Reworking the CDR3 of a nanobody against a PemK/MazF family toxin

The binder covers a patch of strands and adjoining loops on the target, a type II toxin-antitoxin system PemK/MazF family toxin from Chloroflexota. The patch mixes exposed aromatic rings and prolines with several lysines and arginines, so it offers both greasy surface and positive charge. The structures and the outcomes below are all computed; no experiment has checked any of them.

Target sequence: MPSSTTYEAGDVVLVWFRFSGGKGAKKRPAVILSVDPYHRSRADTIIIALTTKMQNAYFGDYDLLDWQAAGLPSPSRSKGVIQTIERATIERVFGQLSARDMAALRDSVRLILGL
Starting nanobody sequence: EVQLVESGGGLVQPGGSLRLSCTASGMTSDTFKLGWYRQAPGNQRELAATISSSGSIKYADSVKGRFTISRDKNTVYLQMNSLKPEDTAVYYCHLELIYNQFDSEMYWGQGTQVTVSS

A model of the two together, with the target as the first chain:
Amino acid sequence: MPSSTTYEAGDVVLVWFRFSGGKGAKKRPAVILSVDPYHRSRADTIIIALTTKMQNAYFGDYDLLDWQAAGLPSPSRSKGVIQTIERATIERVFGQLSARDMAALRDSVRLILGL
Amino acid sequence: EVQLVESGGGLVQPGGSLRLSCTASGMTSDTFKLGWYRQAPGNQRELAATISSSGSIKYADSVKGRFTISRDKNTVYLQMNSLKPEDTAVYYCHLELIYNQFDSEMYWGQGTQVTVSS
Repeated sequence: MPSSTTYEAGDVVLVWFRFSGGKGAKKRPAVILSVDPYHRSRADTIIIALTTKMQNAYFGDYDLLDWQAAGLPSPSRSKGVIQTIERATIERVFGQLSARDMAALRDSVRLILGL
Repeated sequence: EVQLVESGGGLVQPGGSLRLSCTASGMTSDTFKLGWYRQAPGNQRELAATISSSGSIKYADSVKGRFTISRDKNTVYLQMNSLKPEDTAVYYCHLELIYNQFDSEMYWGQGTQVTVSS
């Protein structure tokens, strides 16, 4: 019974992403972006979606180098789909991104957000 | 494009019956769960009944024995018997399309009102 009541930035988790327009959702691996002080102050976490669809890259996408070490079953790419979700809705933890993948992912997020 | 077309609902007296239907189209997986959730005013949306593509059925305890879910291809029916005032809610058709253990989509209908009162 794997149970994690604490989540960290860089954790790779399985979650539901809501579609724009509110009519549905998609279950996908995601990376936790938000940090411990954020999690201690509320029940939420901020995540970015991962995909195995590698055909069309968009601005700010990042292909994980160490996807297998992170617990993912296939080569994976981060998408610029960022959402806030309740941590209680996280279904499981796959693992964590490597330090180099997390650093590169953070750079991609800075670019997307103009920071 | 996935579409859910739901019908049924209305006002009935306690002890009465209603039949809901929902047809799913545009499905991109043969593995799915289709059924209803309901939401009473001021409450969270909760499962009422669901049936899978393999025929597996699940009911909420509160409706067991009174509600019967059935499926004919991509249309699901909910027969609601012995209705009580606490069954008053908006009933939402719900579809989960399952591609693999890490890849699913879910969709909601627009909802249909069921009101049980004298």

Numbering runs sequentially along each chain. In the starting model, the nanobody's CDR3 makes the listed contacts. Binder Glu96 and Met106 lie against target Trp16, and Met106 also packs on target Ala25 and pairs with it backbone to backbone. Binder Phe102 packs on target Pro73 and Phe94. Binder Ser104 shares a backbone hydrogen bond with target Lys27. Binder Glu105 forms a salt bridge with target Lys26 and packs on target Phe19, which binder Tyr107 also covers. This design is the first running best.

1. Trial 1 makes two mutations in CDR3, serine 104 to tryptophan and glutamate 105 to tryptophan. Ser104 packs on target Lys27 and bonds to it through the backbone; Glu105 packs on target Phe19 and Lys26 and pairs its charge with Lys26. All told, the double variant is predicted to bind the target more weakly, and the running best stays. The model settles on no reliable placement for either tryptophan. Losing the negative charge opposite Lys26 may contribute, but the pair cannot be separated here.

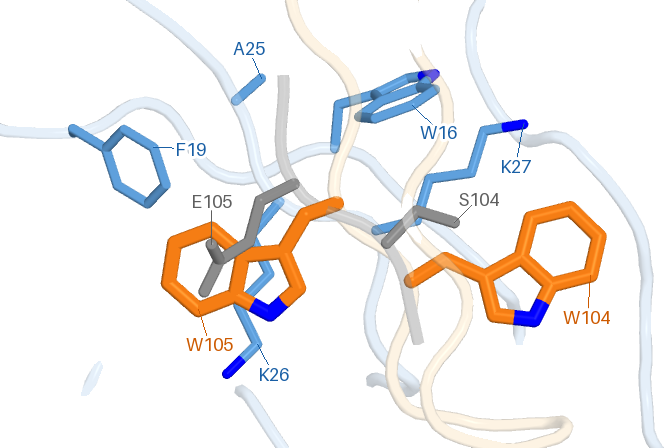
Serine 104 to tryptophan and glutamate 105 to tryptophan, with the old side chains in gray, the new ones in orange and target residues Trp16, Phe19, Ala25, Lys26 and Lys27 in blue. In every panel, a dashed line is a polar contact in that particular model; only those that persist from model to model count as bonds in the text.

2. Trial 2 makes one mutation in CDR1, leucine 34 to methionine. Leu34 has no steady contact with the target. Change: leucine 34 to methionine. Predicted effect on the binder's hold on the target: neither clearly tighter nor looser. The mutation is not carried forward. Met34 also stays clear of the target, and swapping one hydrophobic side chain for another of similar size probably disturbs little.

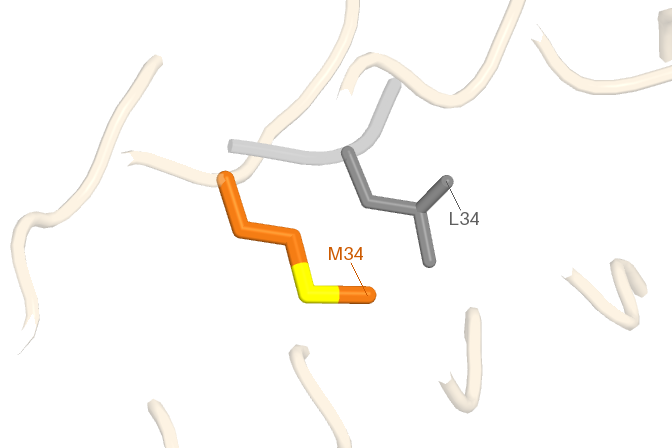
Leucine 34 to methionine, with no target residue close enough to be drawn.

3. Trial 3 takes position 105 alone, glutamate 105 to phenylalanine. As before, Glu105 packs on target Phe19 and Lys26 and holds a salt bridge with Lys26. So, the phenylalanine variant versus the running best: it is predicted to bind weaker, and the running best stays. Phe105 finds no dependable position in the model. An uncharged ring cannot replace the salt bridge, which is a likely reason for the loss.

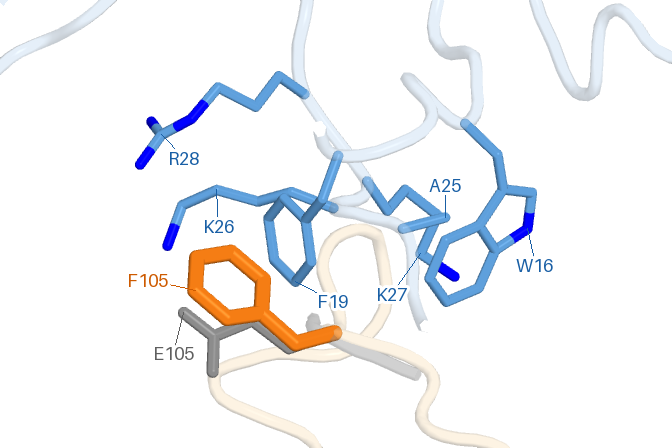
Glutamate 105 to phenylalanine, with the variant laid onto the earlier design's pose, beside target residues Trp16, Phe19, Ala25, Lys26, Lys27 and Arg28.

4. Trial 4 pairs methionine 106 to isoleucine with tyrosine 107 to isoleucine. Met106 packs on target Trp16 and Ala25 and shares a backbone hydrogen bond with Ala25; Tyr107 covers target Phe19. All told, the double variant is predicted to bind the target more weakly, so neither mutation is kept. The model is unsure where both isoleucines sit. Losing the aromatic ring over Phe19 may matter, though the trial cannot say which mutation does the harm.

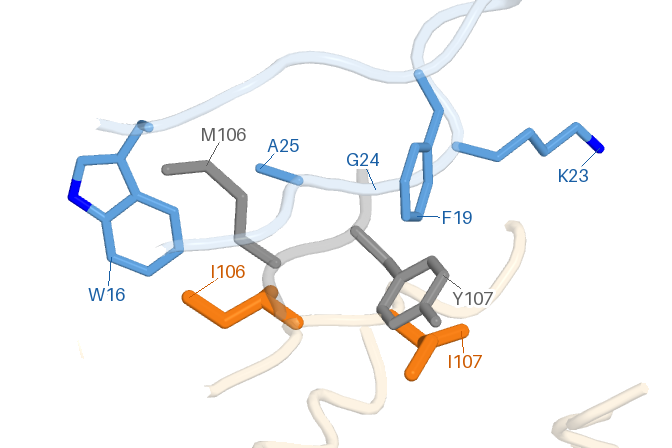
Methionine 106 to isoleucine and tyrosine 107 to isoleucine, beside target residues Trp16, Phe19, Lys23, Gly24 and Ala25.

5. Trial 5 changes glutamine 101 to tryptophan. Gln101 only grazes target Leu14 and Arg92. Change: glutamine 101 to tryptophan. Predicted effect on the binder's hold on the target: tighter. This variant becomes the running best. Trp101 packs on target Arg92 and Phe94, and its large aromatic surface plausibly suits that pair better than a small polar side chain does.

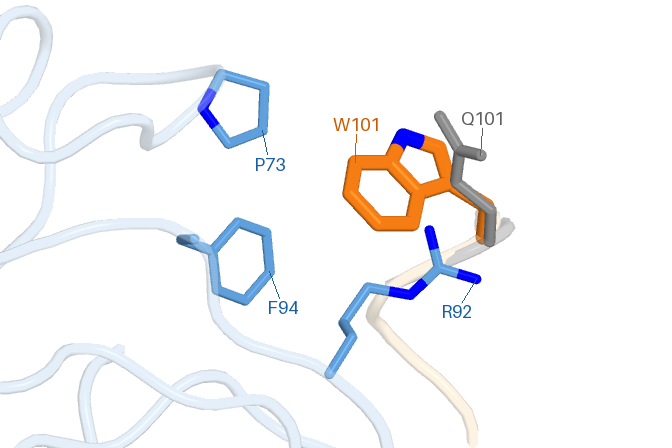
Glutamine 101 to tryptophan, beside target residues Pro73, Arg92 and Phe94.

6. Trial 6 changes serine 104 to alanine. In the running best, Ser104 meets target Lys27 through a backbone hydrogen bond. So, the alanine variant versus the running best: it is predicted to bind tighter, and it takes over as the running best. Ala104 keeps that bond and packs on target Trp16 and Lys27, while binder Asp103 gains a salt bridge with target Lys26. A small nonpolar side chain probably fits against Trp16 more comfortably than a polar one.

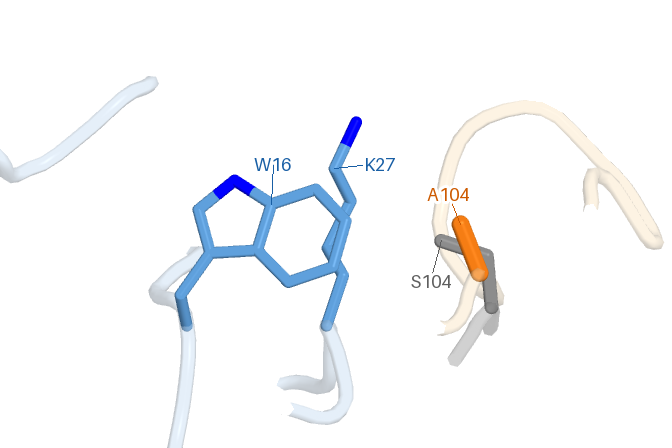
Serine 104 to alanine, beside target residues Trp16 and Lys27.

7. Trial 7 changes glutamate 96 to aspartate. Glu96 packs on target Trp16. All told, the aspartate variant is predicted to bind the target more weakly, and the running best stays. Asp96 has no steady contact with the target, and the salt bridge from binder Asp103 to target Lys26 disappears as well. The shorter side chain probably fails to reach Trp16.

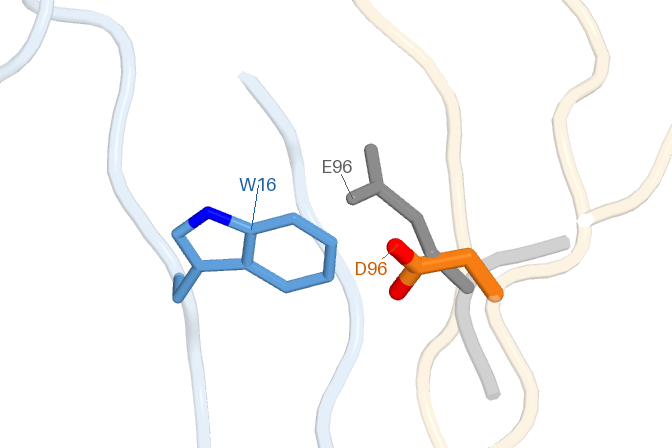
Glutamate 96 to aspartate, beside target residue Trp16.

8. Trial 8 changes tryptophan 101 to tyrosine. Trp101 packs on target Leu14, Arg92 and Phe94. Change: tryptophan 101 to tyrosine. Predicted effect on the binder's hold on the target: much looser. The running best keeps Trp101. Tyr101 still packs on Arg92 and Phe94 and gains a hydrogen bond to Arg92, but it loses Leu14, and binder Asp103 loses its salt bridge with target Lys26. The smaller ring may cover too little, yet these contacts do not fully explain so large a drop.

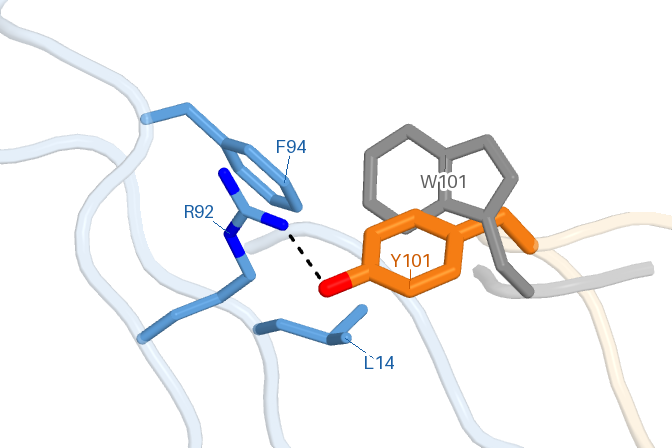
Tryptophan 101 to tyrosine, beside target residues Leu14, Arg92 and Phe94.

9. Trial 9 changes glutamate 96 to glutamine. Glu96 rests on target Trp16. So, the glutamine variant versus the running best: they are predicted to bind about the same, and the running best is left unchanged. Gln96 also packs on Trp16. The two side chains are nearly equal in size, which suggests that the negative charge contributes little here.

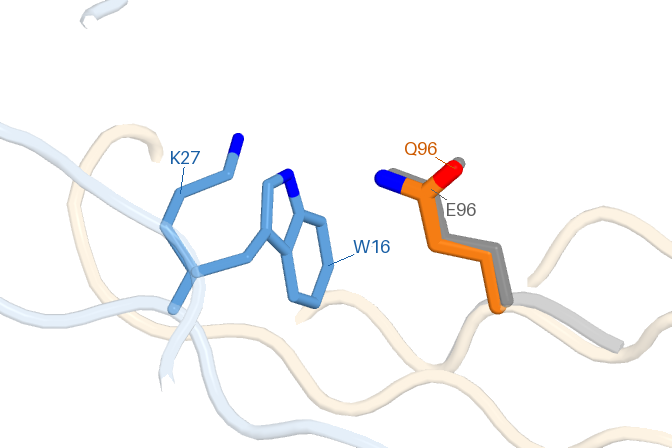
Glutamate 96 to glutamine, beside target residues Trp16 and Lys27.

10. Trial 10 changes aspartate 103 to isoleucine. Asp103 forms a salt bridge with target Lys26. All told, the isoleucine variant is predicted to bind the target more strongly, and it becomes the running best. Ile103 makes only slight contact with target Lys26, Lys27 and Thr52, while binder Trp101 now also packs on target Pro73. That extra packing may help, but the contacts alone do not show why giving up a salt bridge pays.

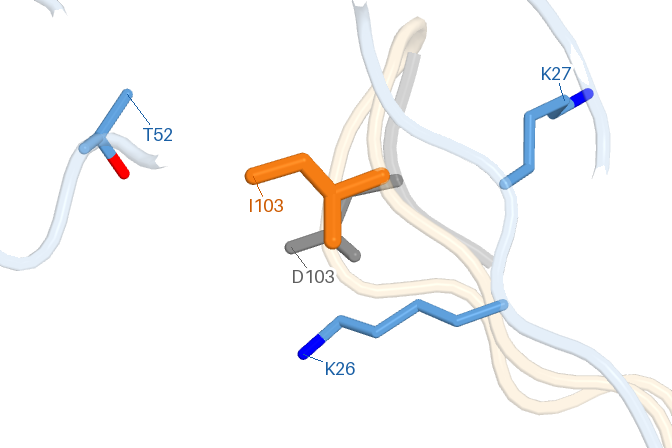
Aspartate 103 to isoleucine, beside target residues Lys26, Lys27 and Thr52.

11. Trial 11 changes phenylalanine 102 to leucine. Phe102 packs on target Pro29 and Pro73. Change: phenylalanine 102 to leucine. Predicted effect on the binder's hold on the target: much looser. Phe102 stays in the running best. Leu102 touches Pro29 and Pro73 and adds Phe94, so a count of neighbors would not foretell this result. The missing aromatic ring is the likeliest cause.

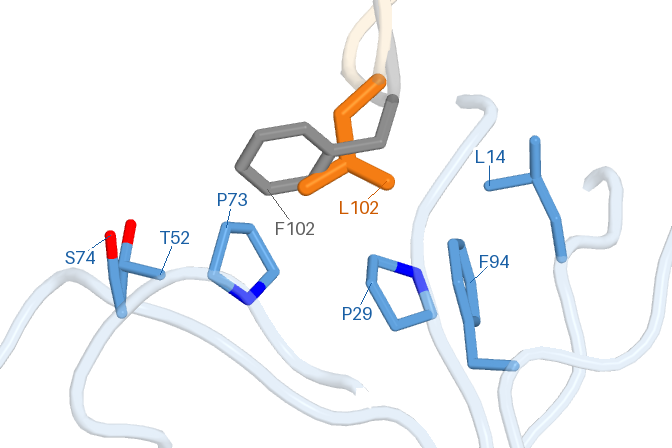
Phenylalanine 102 to leucine, beside target residues Leu14, Pro29, Thr52, Pro73, Ser74 and Phe94.

12. Trial 12 combines isoleucine 103 to leucine with tyrosine 107 to glycine. Ile103 lightly touches target Lys26, Lys27 and Thr52; Tyr107 packs on target Phe19. So, the double variant versus the running best: it is predicted to bind far weaker, and neither mutation is kept. Leu103 packs on target Arg28, and binder Phe102 gains target Phe94, but Gly107 merely grazes target Lys23 and Gly24, and binder Glu105 loses its salt bridge with target Lys26. Glycine has no side chain to cover Phe19, a plausible cause, though the mutations were not tested apart.

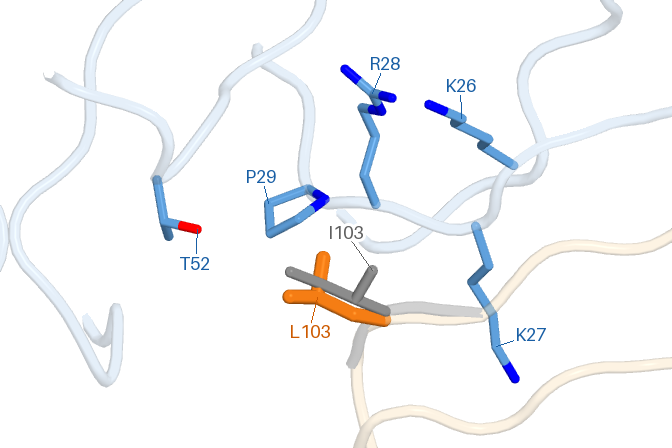
Isoleucine 103 to leucine, from the trial that also changes tyrosine 107 to glycine, beside target residues Lys26, Lys27, Arg28, Pro29 and Thr52.

13. Trial 13 combines glutamate 96 to histidine with phenylalanine 102 to tyrosine. In the running best, Glu96 makes only slight contact with target Trp16, and Phe102 packs on target Pro29 and Pro73. All told, the double variant is predicted to bind the target more strongly, and both mutations carry forward. His96 still only brushes Trp16, whereas Tyr102 packs on target Leu14, Pro29, Pro73 and Phe94. Tyrosine keeps an aromatic ring and touches more of the target, so it may account for the gain, but the pair leaves this open.

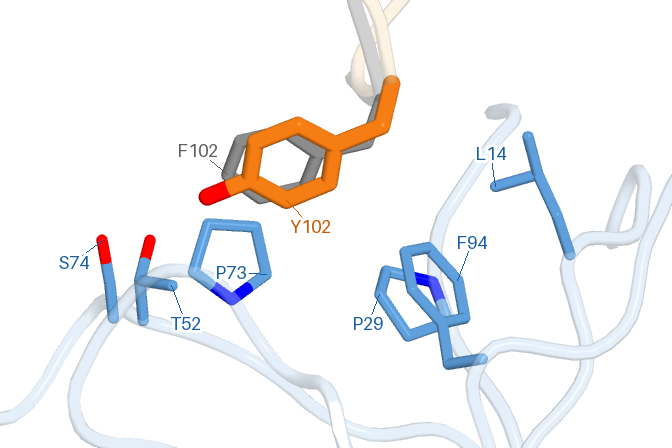
Phenylalanine 102 to tyrosine, beside target residues Leu14, Pro29, Thr52, Pro73, Ser74 and Phe94.

14. Trial 14 changes tyrosine 102 to serine. Tyr102 packs on target Leu14, Pro29, Pro73 and Phe94. Change: tyrosine 102 to serine. Predicted effect on the binder's hold on the target: much looser. The running best keeps Tyr102. The model gives Ser102 no trustworthy position, and so small a polar side chain probably cannot fill the ring's place.

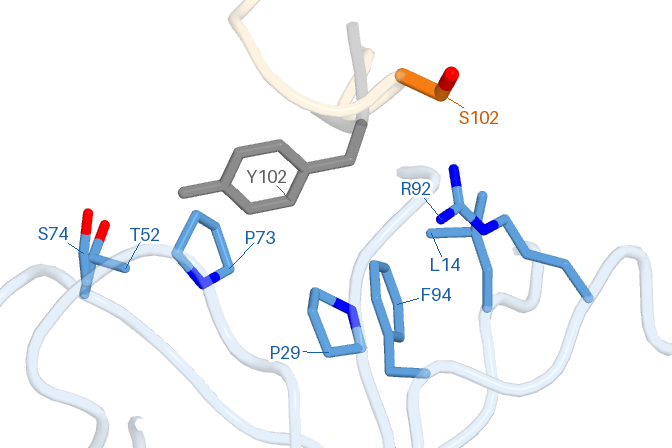
Tyrosine 102 to serine, beside target residues Leu14, Pro29, Thr52, Pro73, Ser74, Arg92 and Phe94.

15. Trial 15 changes tyrosine 102 to arginine. The old residue is again Tyr102, set against target Leu14, Pro29, Pro73 and Phe94. So, the arginine variant versus the running best: it is predicted to bind far weaker, and the running best stays. Arg102 has no well-defined placement. It is long enough to make contact, but it brings a positive charge in place of an aromatic ring, a poor exchange on a surface already rich in lysine and arginine.

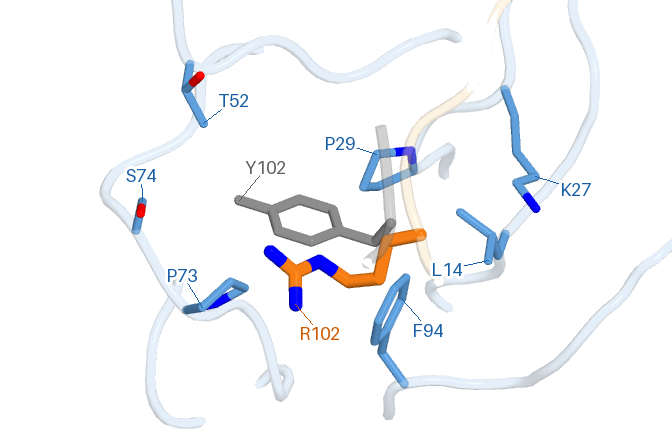
Tyrosine 102 to arginine, beside target residues Leu14, Lys27, Pro29, Thr52, Pro73, Ser74 and Phe94.

16. Trial 16 changes isoleucine 98 to aspartate. Ile98 has no steady contact with the target. All told, the aspartate variant is predicted to bind the target about as strongly as before, and the mutation is not adopted. Asp98 also stays off the target, although binder His96 now packs on target Trp16. With position 98 away from the interface, a new charge there probably has little to act on.

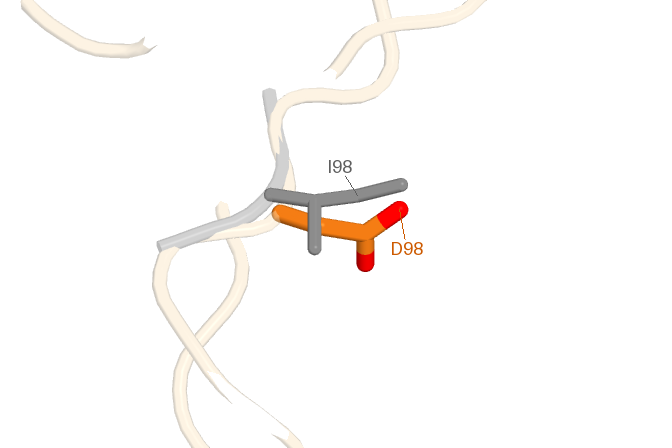
Isoleucine 98 to aspartate, with no target residue close enough to be drawn.

The overall best is the design from trial 13. It differs from the start by glutamate 96 to histidine, glutamine 101 to tryptophan, phenylalanine 102 to tyrosine, aspartate 103 to isoleucine and serine 104 to alanine, and it is predicted to bind far more strongly.

Final nanobody sequence: EVQLVESGGGLVQPGGSLRLSCTASGMTSDTFKLGWYRQAPGNQRELAATISSSGSIKYADSVKGRFTISRDKNTVYLQMNSLKPEDTAVYYCHLHLIYNWYIAEMYWGQGTQVTVSS

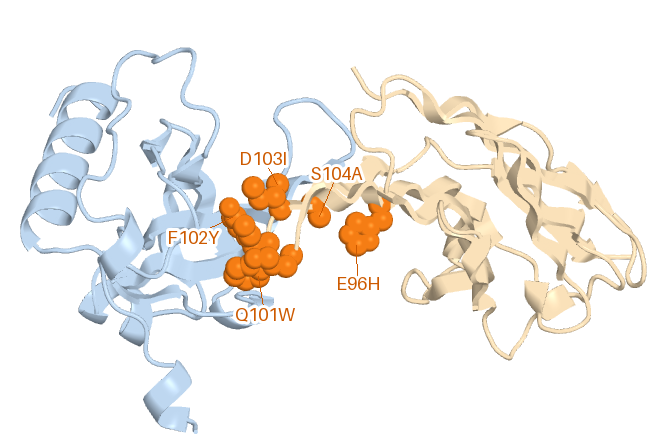
The whole final complex, with the target in pale blue, the binder in pale orange and the side chains that differ from the start as orange spheres.

What this target wants, as far as the predictions go, is an aromatic pair in the middle of CDR3 with a well-placed acid beside it. At binder position 101 they favor tryptophan, over target Pro73, Arg92 and Phe94; glutamine and even tyrosine do less well. Position 102 needs an aromatic ring against target Leu14, Pro29, Pro73 and Phe94. Phenylalanine and tyrosine both serve, while leucine, serine and arginine are each expected to cost a great deal.

Position 105 should stay glutamate, to pair with target Lys26; phenylalanine is predicted to weaken binding, and so is tryptophan when paired with a mutation at 104. Acid is not welcome everywhere, though: at 103 isoleucine is preferred to aspartate despite the lost salt bridge. At 104 the predictions favor small alanine, whose backbone still bonds to target Lys27.

Met106 and Tyr107 are best kept, over target Trp16, Ala25 and Phe19, though they were changed only in pairs. Position 96 accepts glutamine and, alongside tyrosine 102, histidine, but aspartate looks too short. Positions 34 and 98 lie off the interface and offer little leverage. The main things to avoid are losing the ring at 102, shrinking the one at 101 and removing the charge at 105.